The target is a DUF1499 domain-containing protein from Bacteria; the chain shown may be one domain of it. The binder is a nanobody, a single antibody domain that reaches its target mainly through three loops: CDR1, CDR2 and CDR3. Both chains are numbered sequentially from their first residue, so the numbers don't follow an antibody scheme.

Target sequence: MKRLFLASLASLLTGCAGTRPATLGAHDGRLAPCPSTPNCVCSQGASADHHIEPLRYQGNPTDARERLLAALRAMRGARIITSEPAYVHAEFTSRLLRFVDDVEFLLTDEGLIHVRSASRIGRSDFGVNRKRIEAVRSAFEGG

The site combines a helical face (V128, K131, R132, E134, A135, S138, A139, G142, with A74 nearby) and a neighbouring stretch made of M75, R76, S94, R95, L96 and L97. Loop residues F126 and G127 sit at its edge. It is rich in positive charge, with greasy patches and several very small residues.

Starting binder: EVQLVESGGGLVQAGGSLRLSCVASGITIRYAWMAWYRQPPGNERDWVATIVGTKIEYADSVKGRFTVSRDNAKNTLYLQMNSLEPEDTATYYCWDGFDDIWGQGTLVTVSS

In silico complex, binder last:
């Protein structure tokens, strides 16, 4: 009874902030495409309005992944959800708006990290997802 | 707990220069989306410049005259204002875009 109530309450609170999308993950070497709403950017197969450049790295992908994780841990509001050899998923939560953005990274052997950053709710993100990726790029590549 | 404190405003003659500072606490400026806005007397706030990562953008009205920079060691954002005009008279604010936090502002008055 108490454990079911606590689990249900935690699920409800998470559900109110938006539900984790079924699109999360890498499938056949690709991240999901962006929907038509202007609250998503991605580096693979995107129309101009959704396009953002992938991150770039030199050296082996294992070291690149560890640098990426370190960069994400240094950023305010980031929470790493999934960390696999070639795939990373982080949630970013706004302090004031309580919106959650899902940021996904797919590391390739070719020195690229493909990215997708999307808001869970609403139509517009006011440029937050694009700004988020540029901040991550700076922390990862410059830092 | 996030705070932004602007300083460096004052009275300057047209053609002069000022450098504004925005000292941040509770965030790390290196990883932040920061901007400068200004509010002329009796008007609404106008966007001046934005910095995120290495990308910097300026409003057309200040491009070529104003420069944004930051000092990560001091956790401070700067606005270097050159060739000031009376139309640049305003209270200048720094803004943390990810958290939607504003500083208290610093007044710049450009006399003719």
């Amino acid at each position: 009874m108490k454990r079911l109530f606590l689990a249900s309450l935690a699920s409800l609170l998470t559900g109110c902030a938006g539900t984790r999308p079924a699109t999360l993950g890498a499938h056949d070497g690709r991240l999901a495409p962006c929907p038509s709403t202007p609250n998503c950017v991605c580096s693979q197969g995107a129309s101009a309005d959704h396009h953002i450049e992938p991150l770039r790295y030199q050296g082996n992908p294992t070291d690149a992944r560890e640098r990426l994780l370190a960069a994400l841990r240094a950023m305010r509001g980031a929470r790493i959800i999934t960390s696999e050899p070639a795939y990373v998923h982080a949630e970013f939560t706004s302090r004031l708006l309580r919106f959650v953005d899902d940021v996904e990274f797919l590391l390739t052997d070719e020195g690229l990290i493909h990215v997708r950053s999307a808001s869970r709710i609403g139509r517009s993100d006011f440029g937050v997802n694009r700004k988020r990726i540029e901040a991550v790029r700076s922390a990862f590549e410059g830092g | 707990e996030v705070q932004l404190v602007e300083s460096g405003g004052g009275l300057v003659q047209a053609g002069g220069s000022l450098r504004l500072s925005c000292v941040a606490s509770g965030i790390t400026i290196r990883y932040a989306w920061m901007a400068w806005y200004r509010q002329p007397p009796g008007n609404e706030r106008d966007w001046v410049a934005t910095i995120v990562g290495t990308k910097i953008e300026y409003a057309d009205s200040v491009k070529g005259r104003f420069t944004v920079s930051r000092d990560n060691a001091k956790n401070t954002l700067y606005l270097q204002m050159n060739s000031l005009e009376p139309e640049d008279t305003a209270t200048y604010y720094c803004w943390d875009g990810f958290d939607d936090i504003w500083g208290q502002g610093t007044l710049v008055t450009v006399s003719s």

Every structure and every effect described here is computed, with effects read from a prediction model's score for the interface, and none is measured. The starting design has no reliable predicted pose, so its contacts can't be read at first. Each step is compared with the baseline, the best design so far.

### Step 1: D99N and D100K

Q: Two neighbouring acids in the binder's CDR3 change: D99 becomes neutral and D100 becomes positive. What they touch in the baseline is unclear. Are D99N and D100K together likely to strengthen predicted binding?

A: No, they probably weaken it, and the baseline stays. The new pose is unreliable too, so no contact explains the drop. One inference is that removing negative charge suits a positively charged site poorly.

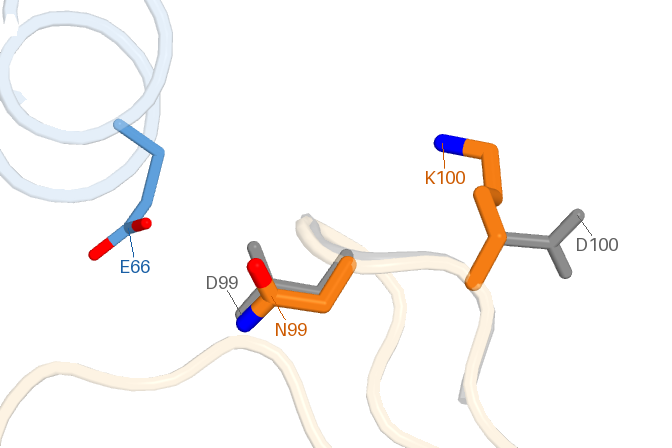
Close-up of D99N and D100K, with the old binder laid onto the new pose: old side chains gray, new ones orange, and target residue E66 blue. Here and below, any dashes link polar atoms that lie close in one sampled model; the text follows the consensus of the predictions, so the two can differ.

### Step 2: K55A and D99T

Q: K55A trims a long, positive CDR2 side chain to a methyl group, and D99T swaps the CDR3 acid for a small polar residue. The baseline contacts of both remain unreadable. Is predicted binding better after this pair of mutations, or not?

A: Not. It's predicted to be worse, and the baseline stays. Again there is no trustworthy pose to consult. The loss of the acid at 99 may contribute, but the pair can't be separated.

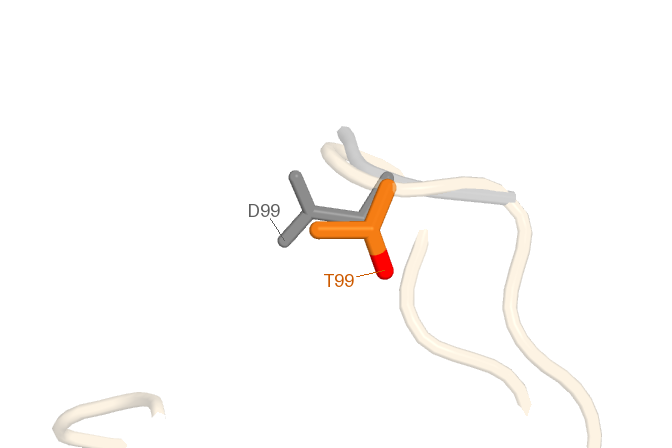
Close-up of D99T, with the old binder laid onto the new pose; no target residue is close enough to be drawn.

### Step 3: G26D and T54D

Q: Now two acids are added, G26D in CDR1 and T54D in CDR2. Neither original residue has a contact that can be read. Up, down, or flat: predicted binding after G26D and T54D?

A: Up, and this design becomes the baseline. D26 now hydrogen-bonds to the target's R76, but through its backbone, while D54 has no lasting contact. Added negative charge may suit the basic surface in a general way, though the contacts don't show which mutation matters.

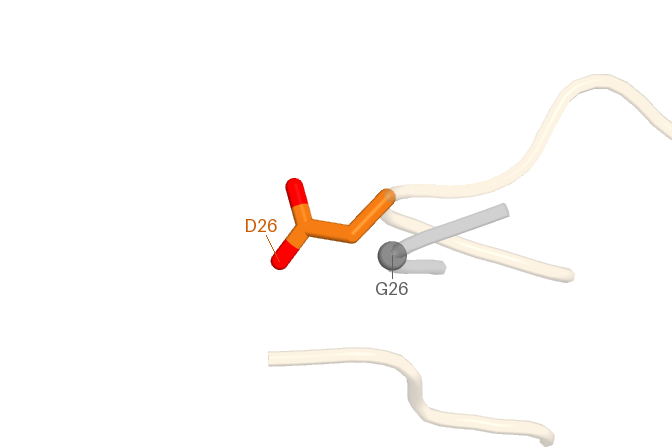
Close-up of G26D; no target residue is close enough to be drawn.

### Step 4: A32D

Q: A32, in the binder's CDR1, is small and greasy and makes no lasting contact with the target. For predicted binding, is the A32D variant an upgrade or a downgrade?

A: An upgrade, and a large one; it becomes the baseline. D32 forms a salt bridge with the target's R76, and opposite charges are the likely reason. The pose also shifts. The binder's D96 gains a salt bridge with R76, D99 a side-chain hydrogen bond to the backbone of R95, and V2 moves from R76 to R95. In exchange, R30 loses its bond to the backbone of G142 and K55 its contact with E134.

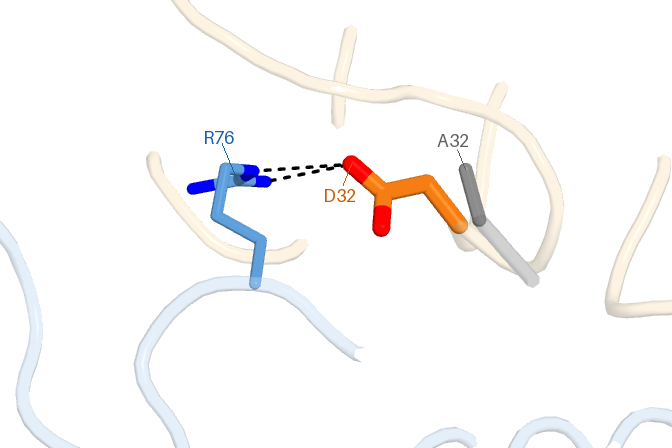
Close-up of A32D with target residue R76.

### Step 5: I27Q and W33E

Q: In CDR1, I27 rests against the target's R76, and W33 lies over V128 and K131. I27Q makes the first polar, and W33E makes the second acidic. Does predicted binding survive both mutations intact?

A: No, it weakens greatly in the prediction, and the baseline stays. The model no longer settles on a pose. Losing two greasy side chains is a likely cause. An acid near K131 doesn't rescue the pair, and the two effects can't be told apart.

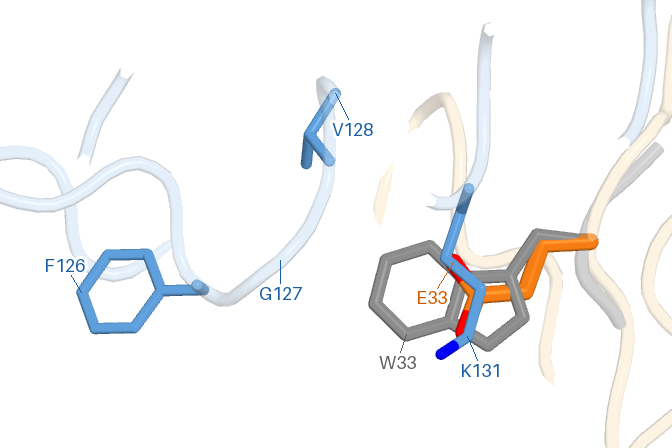
Close-up of W33E, laid onto the earlier design's pose, with target residues F126, G127, V128 and K131.

### Step 6: D32W and G53S

Q: D32 holds its salt bridge with the target's R76, while G53, in CDR2, makes only light contact with S138. Is the combination of D32W and G53S likely to strengthen predicted binding?

A: No, it probably weakens it severely, so the baseline stays. No dependable pose remains. Tryptophan carries no charge with which to pair with R76, which probably hurts, but G53S may also contribute.

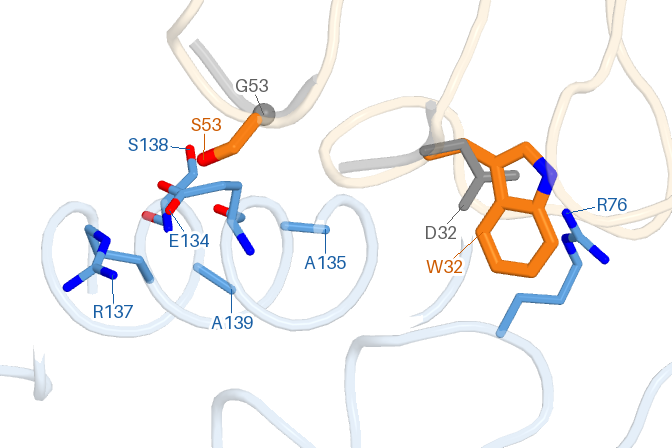
Close-up of D32W and G53S, laid onto the earlier design's pose, with target residues R76, E134, A135, R137, S138 and A139.

### Step 7: W95T and D99N

Q: Both mutations fall in CDR3. W95 has no lasting target contact. D99 forms a salt bridge with R76, and its side chain hydrogen-bonds to the backbone of R95. Is predicted binding better after W95T and D99N, or not?

A: Not. It's predicted to be much worse, and the baseline stays. The pose is lost. Asparagine is polar but uncharged, so it can't keep the salt bridge, a plausible part of the cause. W95T may matter too, in a way the contacts don't reveal.

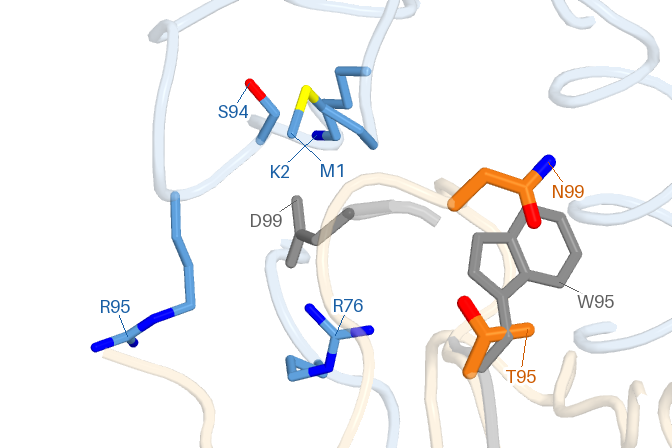
Close-up of W95T and D99N, laid onto the earlier design's pose, with target residues M1, K2, R76, S94 and R95.

### Step 8: Y31W

Q: Y31, in CDR1, nestles against two small residues on the target's helix, S138 and A139. The mutation trades one aromatic ring system for a larger one. Up, down, or flat: predicted binding after Y31W?

A: Down, by a wide margin, and the baseline stays. With no reliable pose, the cause can only be inferred: tryptophan's extra bulk may not fit where tyrosine does.

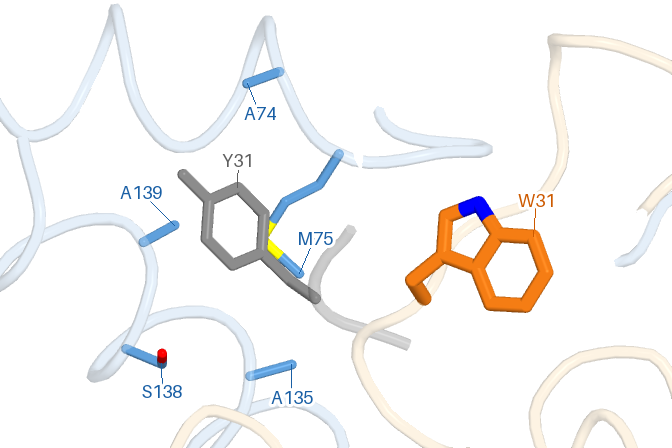
Close-up of Y31W, laid onto the earlier design's pose, with target residues A74, M75, A135, S138 and A139.

### Step 9: G53D

Q: G53 has no side chain and lightly meets the target's S138. The mutation adds an acid close to a basic surface. For predicted binding, is the G53D variant an upgrade or a downgrade?

A: A downgrade, and a large one; the baseline stays. The confident pose disappears. Any side chain here may be too big for the space beside the helix, and nearby positive charge evidently doesn't compensate.

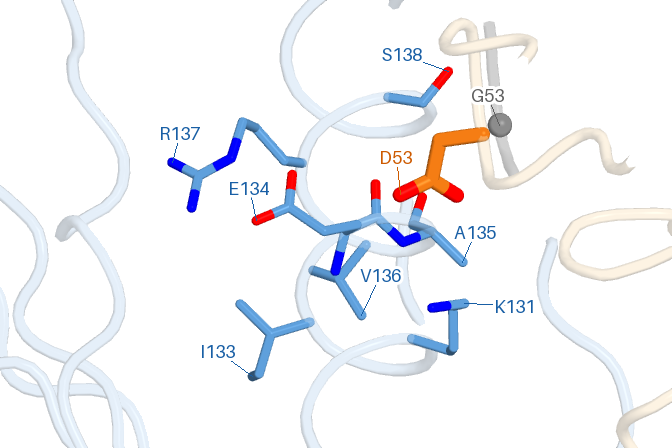
Close-up of G53D, laid onto the earlier design's pose, with target residues K131, I133, E134, A135, V136, R137 and S138.

### Step 10: D54F and D99E

Q: D54, in CDR2, hydrogen-bonds to the target's S138 through its backbone. In CDR3, D99 holds its salt bridge with R76 and its bond to the backbone of R95. D54F replaces an acid with an aromatic ring, while D99E lengthens an acid. Does predicted binding survive the pair intact?

A: Yes, and it improves, giving a new baseline. F54 keeps the backbone bond and adds packing on S138 and G142. E99 keeps the salt bridge, bonds to the backbones of R95 and L96, and lies against R76, S94 and R95. V2 loses its contact with R95. Greater reach with the same charge may favor E99, but the gain belongs to the pair.

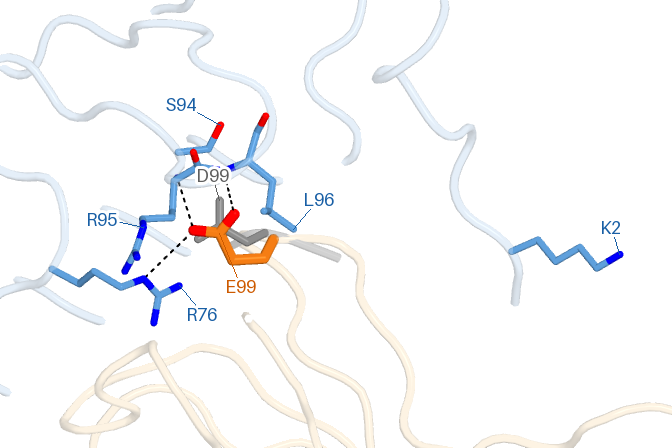
Close-up of D99E with target residues K2, R76, S94, R95 and L96.

### Step 11: I101G

Q: I101, near the end of CDR3, only grazes the target's L96. The mutation removes its entire side chain. Is I101G likely to strengthen predicted binding?

A: No, it probably weakens it heavily, and the baseline stays. The pose becomes unreliable. Losing a greasy side chain beside a leucine fits the direction, though so slight a contact doesn't explain the size of the drop.

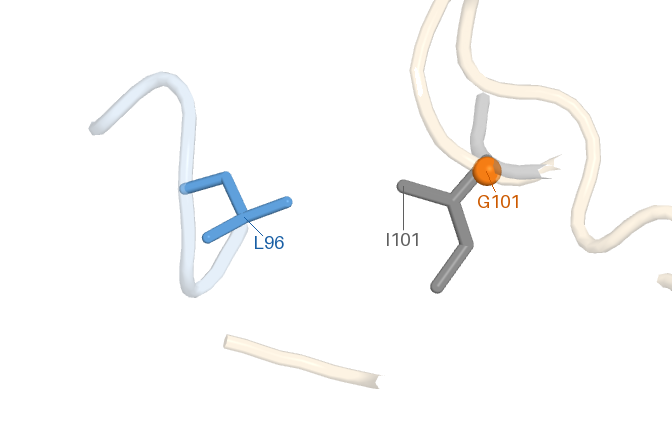
Close-up of I101G, laid onto the earlier design's pose, with target residue L96.

### Step 12: Y31L and D100Y

Q: Y31 still lies against S138 and A139, and D100, in CDR3, sits against the target's R3. Y31L keeps a greasy side chain but drops the ring; D100Y swaps an acid for a ring. Is predicted binding better after both mutations, or not?

A: Not. It's predicted to be far worse, and the baseline stays. No trustworthy pose survives. Loss of the acid beside R3 may hurt, as may loss of the ring at 31; the pair leaves this open.

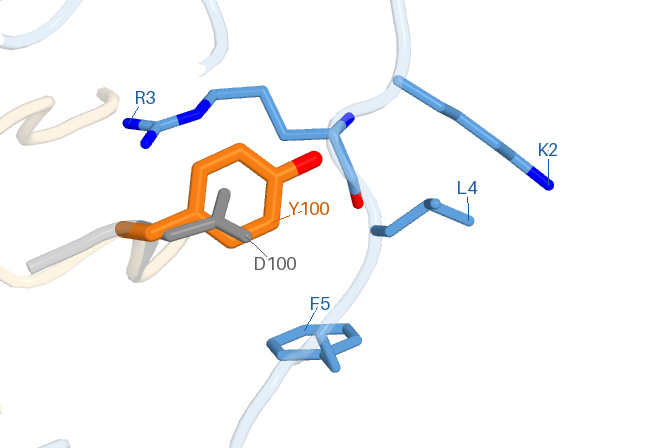
Close-up of D100Y, laid onto the earlier design's pose, with target residues K2, R3, L4 and F5.

### Step 13: F54Y and I101L

Q: F54 packs on S138 and G142 and keeps its backbone bond to S138, while I101 still only grazes L96. F54Y adds a hydroxyl to the ring, and I101L reshapes a greasy side chain without changing its size much. Up, down, or flat: predicted binding after F54Y and I101L?

A: Up, and the baseline moves again. Y54 keeps the backbone bond and the packing on S138 but gives up G142. L101 now packs firmly on L96, and V2 regains R95. The better greasy match at L96 is a reasonable explanation, but the mutations aren't tested apart.

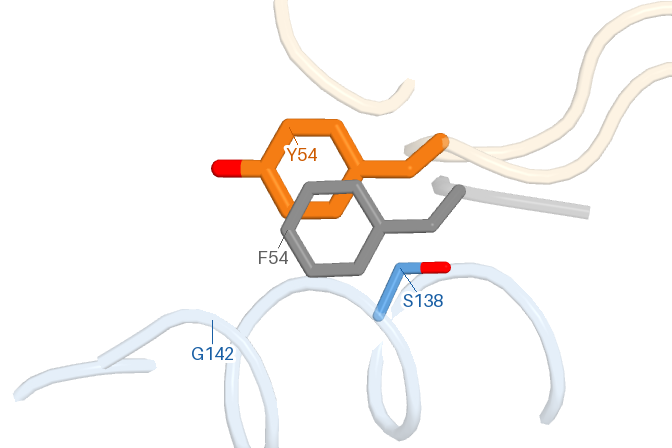
Close-up of F54Y with target residues S138 and G142.

### Step 14: Y31V and L101K

Q: Y31 now rests on M75 and A139, and L101 on L96. Y31V leaves a small greasy side chain; L101K brings in a positive charge. For predicted binding, is this double variant an upgrade or a downgrade?

A: A downgrade, and a large one, so the baseline stays. The pose can't be trusted. A charged lysine is a poor partner for greasy L96, which may explain part of the loss; Y31V may account for some as well.

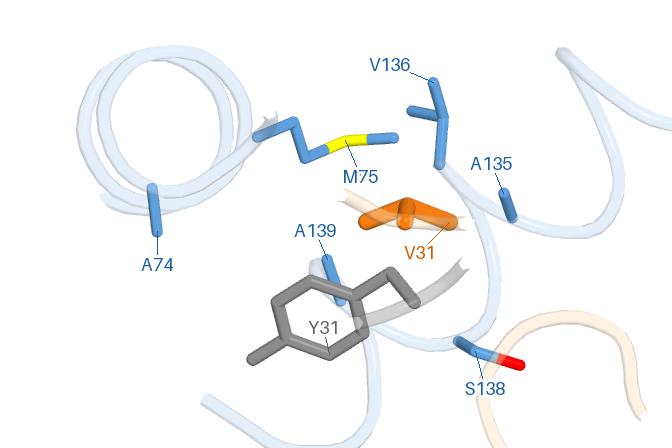
Close-up of Y31V, laid onto the earlier design's pose, with target residues A74, M75, A135, V136, S138 and A139.

### Step 15: G53L

Q: G53 still sits lightly against S138. This time the added side chain is greasy rather than polar or charged. Does predicted binding survive G53L intact?

A: No, it weakens greatly in the prediction, and the baseline stays. No reliable pose is left. As with the other side chains tried here, lack of room is the simplest inference.

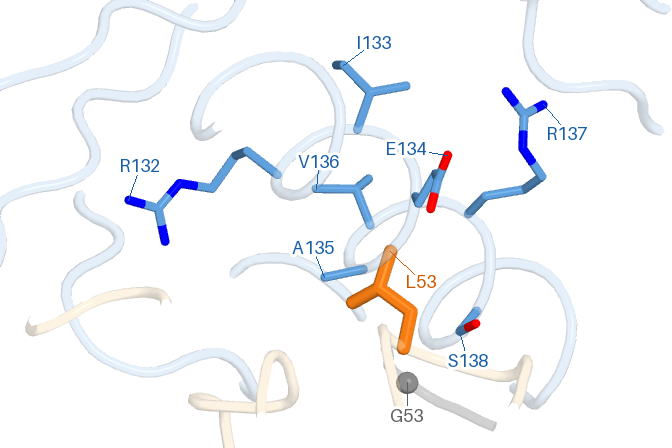
Close-up of G53L, laid onto the earlier design's pose, with target residues R132, I133, E134, A135, V136, R137 and S138.

### The final design

The best design is the baseline set at step 13. It carries G26D, T54Y, A32D, D99E and I101L relative to the start, is predicted to bind far better, and has a confident predicted interface.

Final binder: EVQLVESGGGLVQAGGSLRLSCVASDITIRYDWMAWYRQPPGNERDWVATIVGYKIEYADSVKGRFTVSRDNAKNTLYLQMNSLEPEDTATYYCWDGFEDLWGQGTLVTVSS

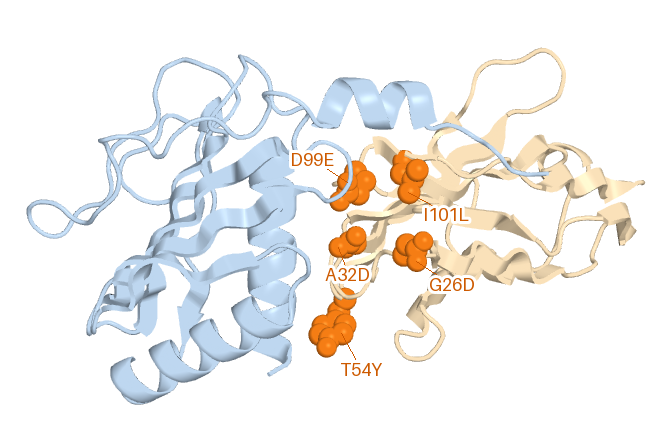
The whole final complex, with the target pale blue, the binder pale orange, and the side chains that differ from the start shown as orange spheres.

### What this target wants from a binder

The predictions favor acids facing the target's R76. D32 has the clearest support, since A32D alone brings a large gain. Position 99 also appears to need an acid: N and T appear only in losing pairs, and E in a winning one. D96 shares the R76 contact but is never varied.

Around these charges, the predictions favor greasy and aromatic contacts. Y31 looks hard to replace: W fails alone, and L and V fail in pairs. W33 covers V128 and K131, and F98 reaches V128, K131, R132 and A135; W33 is tested only alongside I27Q, and F98 not at all. At 101, a greasy side chain suits L96: glycine fails alone, lysine fails in a pair, and leucine belongs to a winning pair. At 54, an aromatic residue looks favorable beside S138, though F and Y each arrive with a second mutation.

What to avoid is clearest at G53. Aspartate and leucine each fail alone, and serine fails in a pair, so the predictions favor leaving it as glycine. They also advise against giving up the acids at 32 and 99, or putting a charge against L96.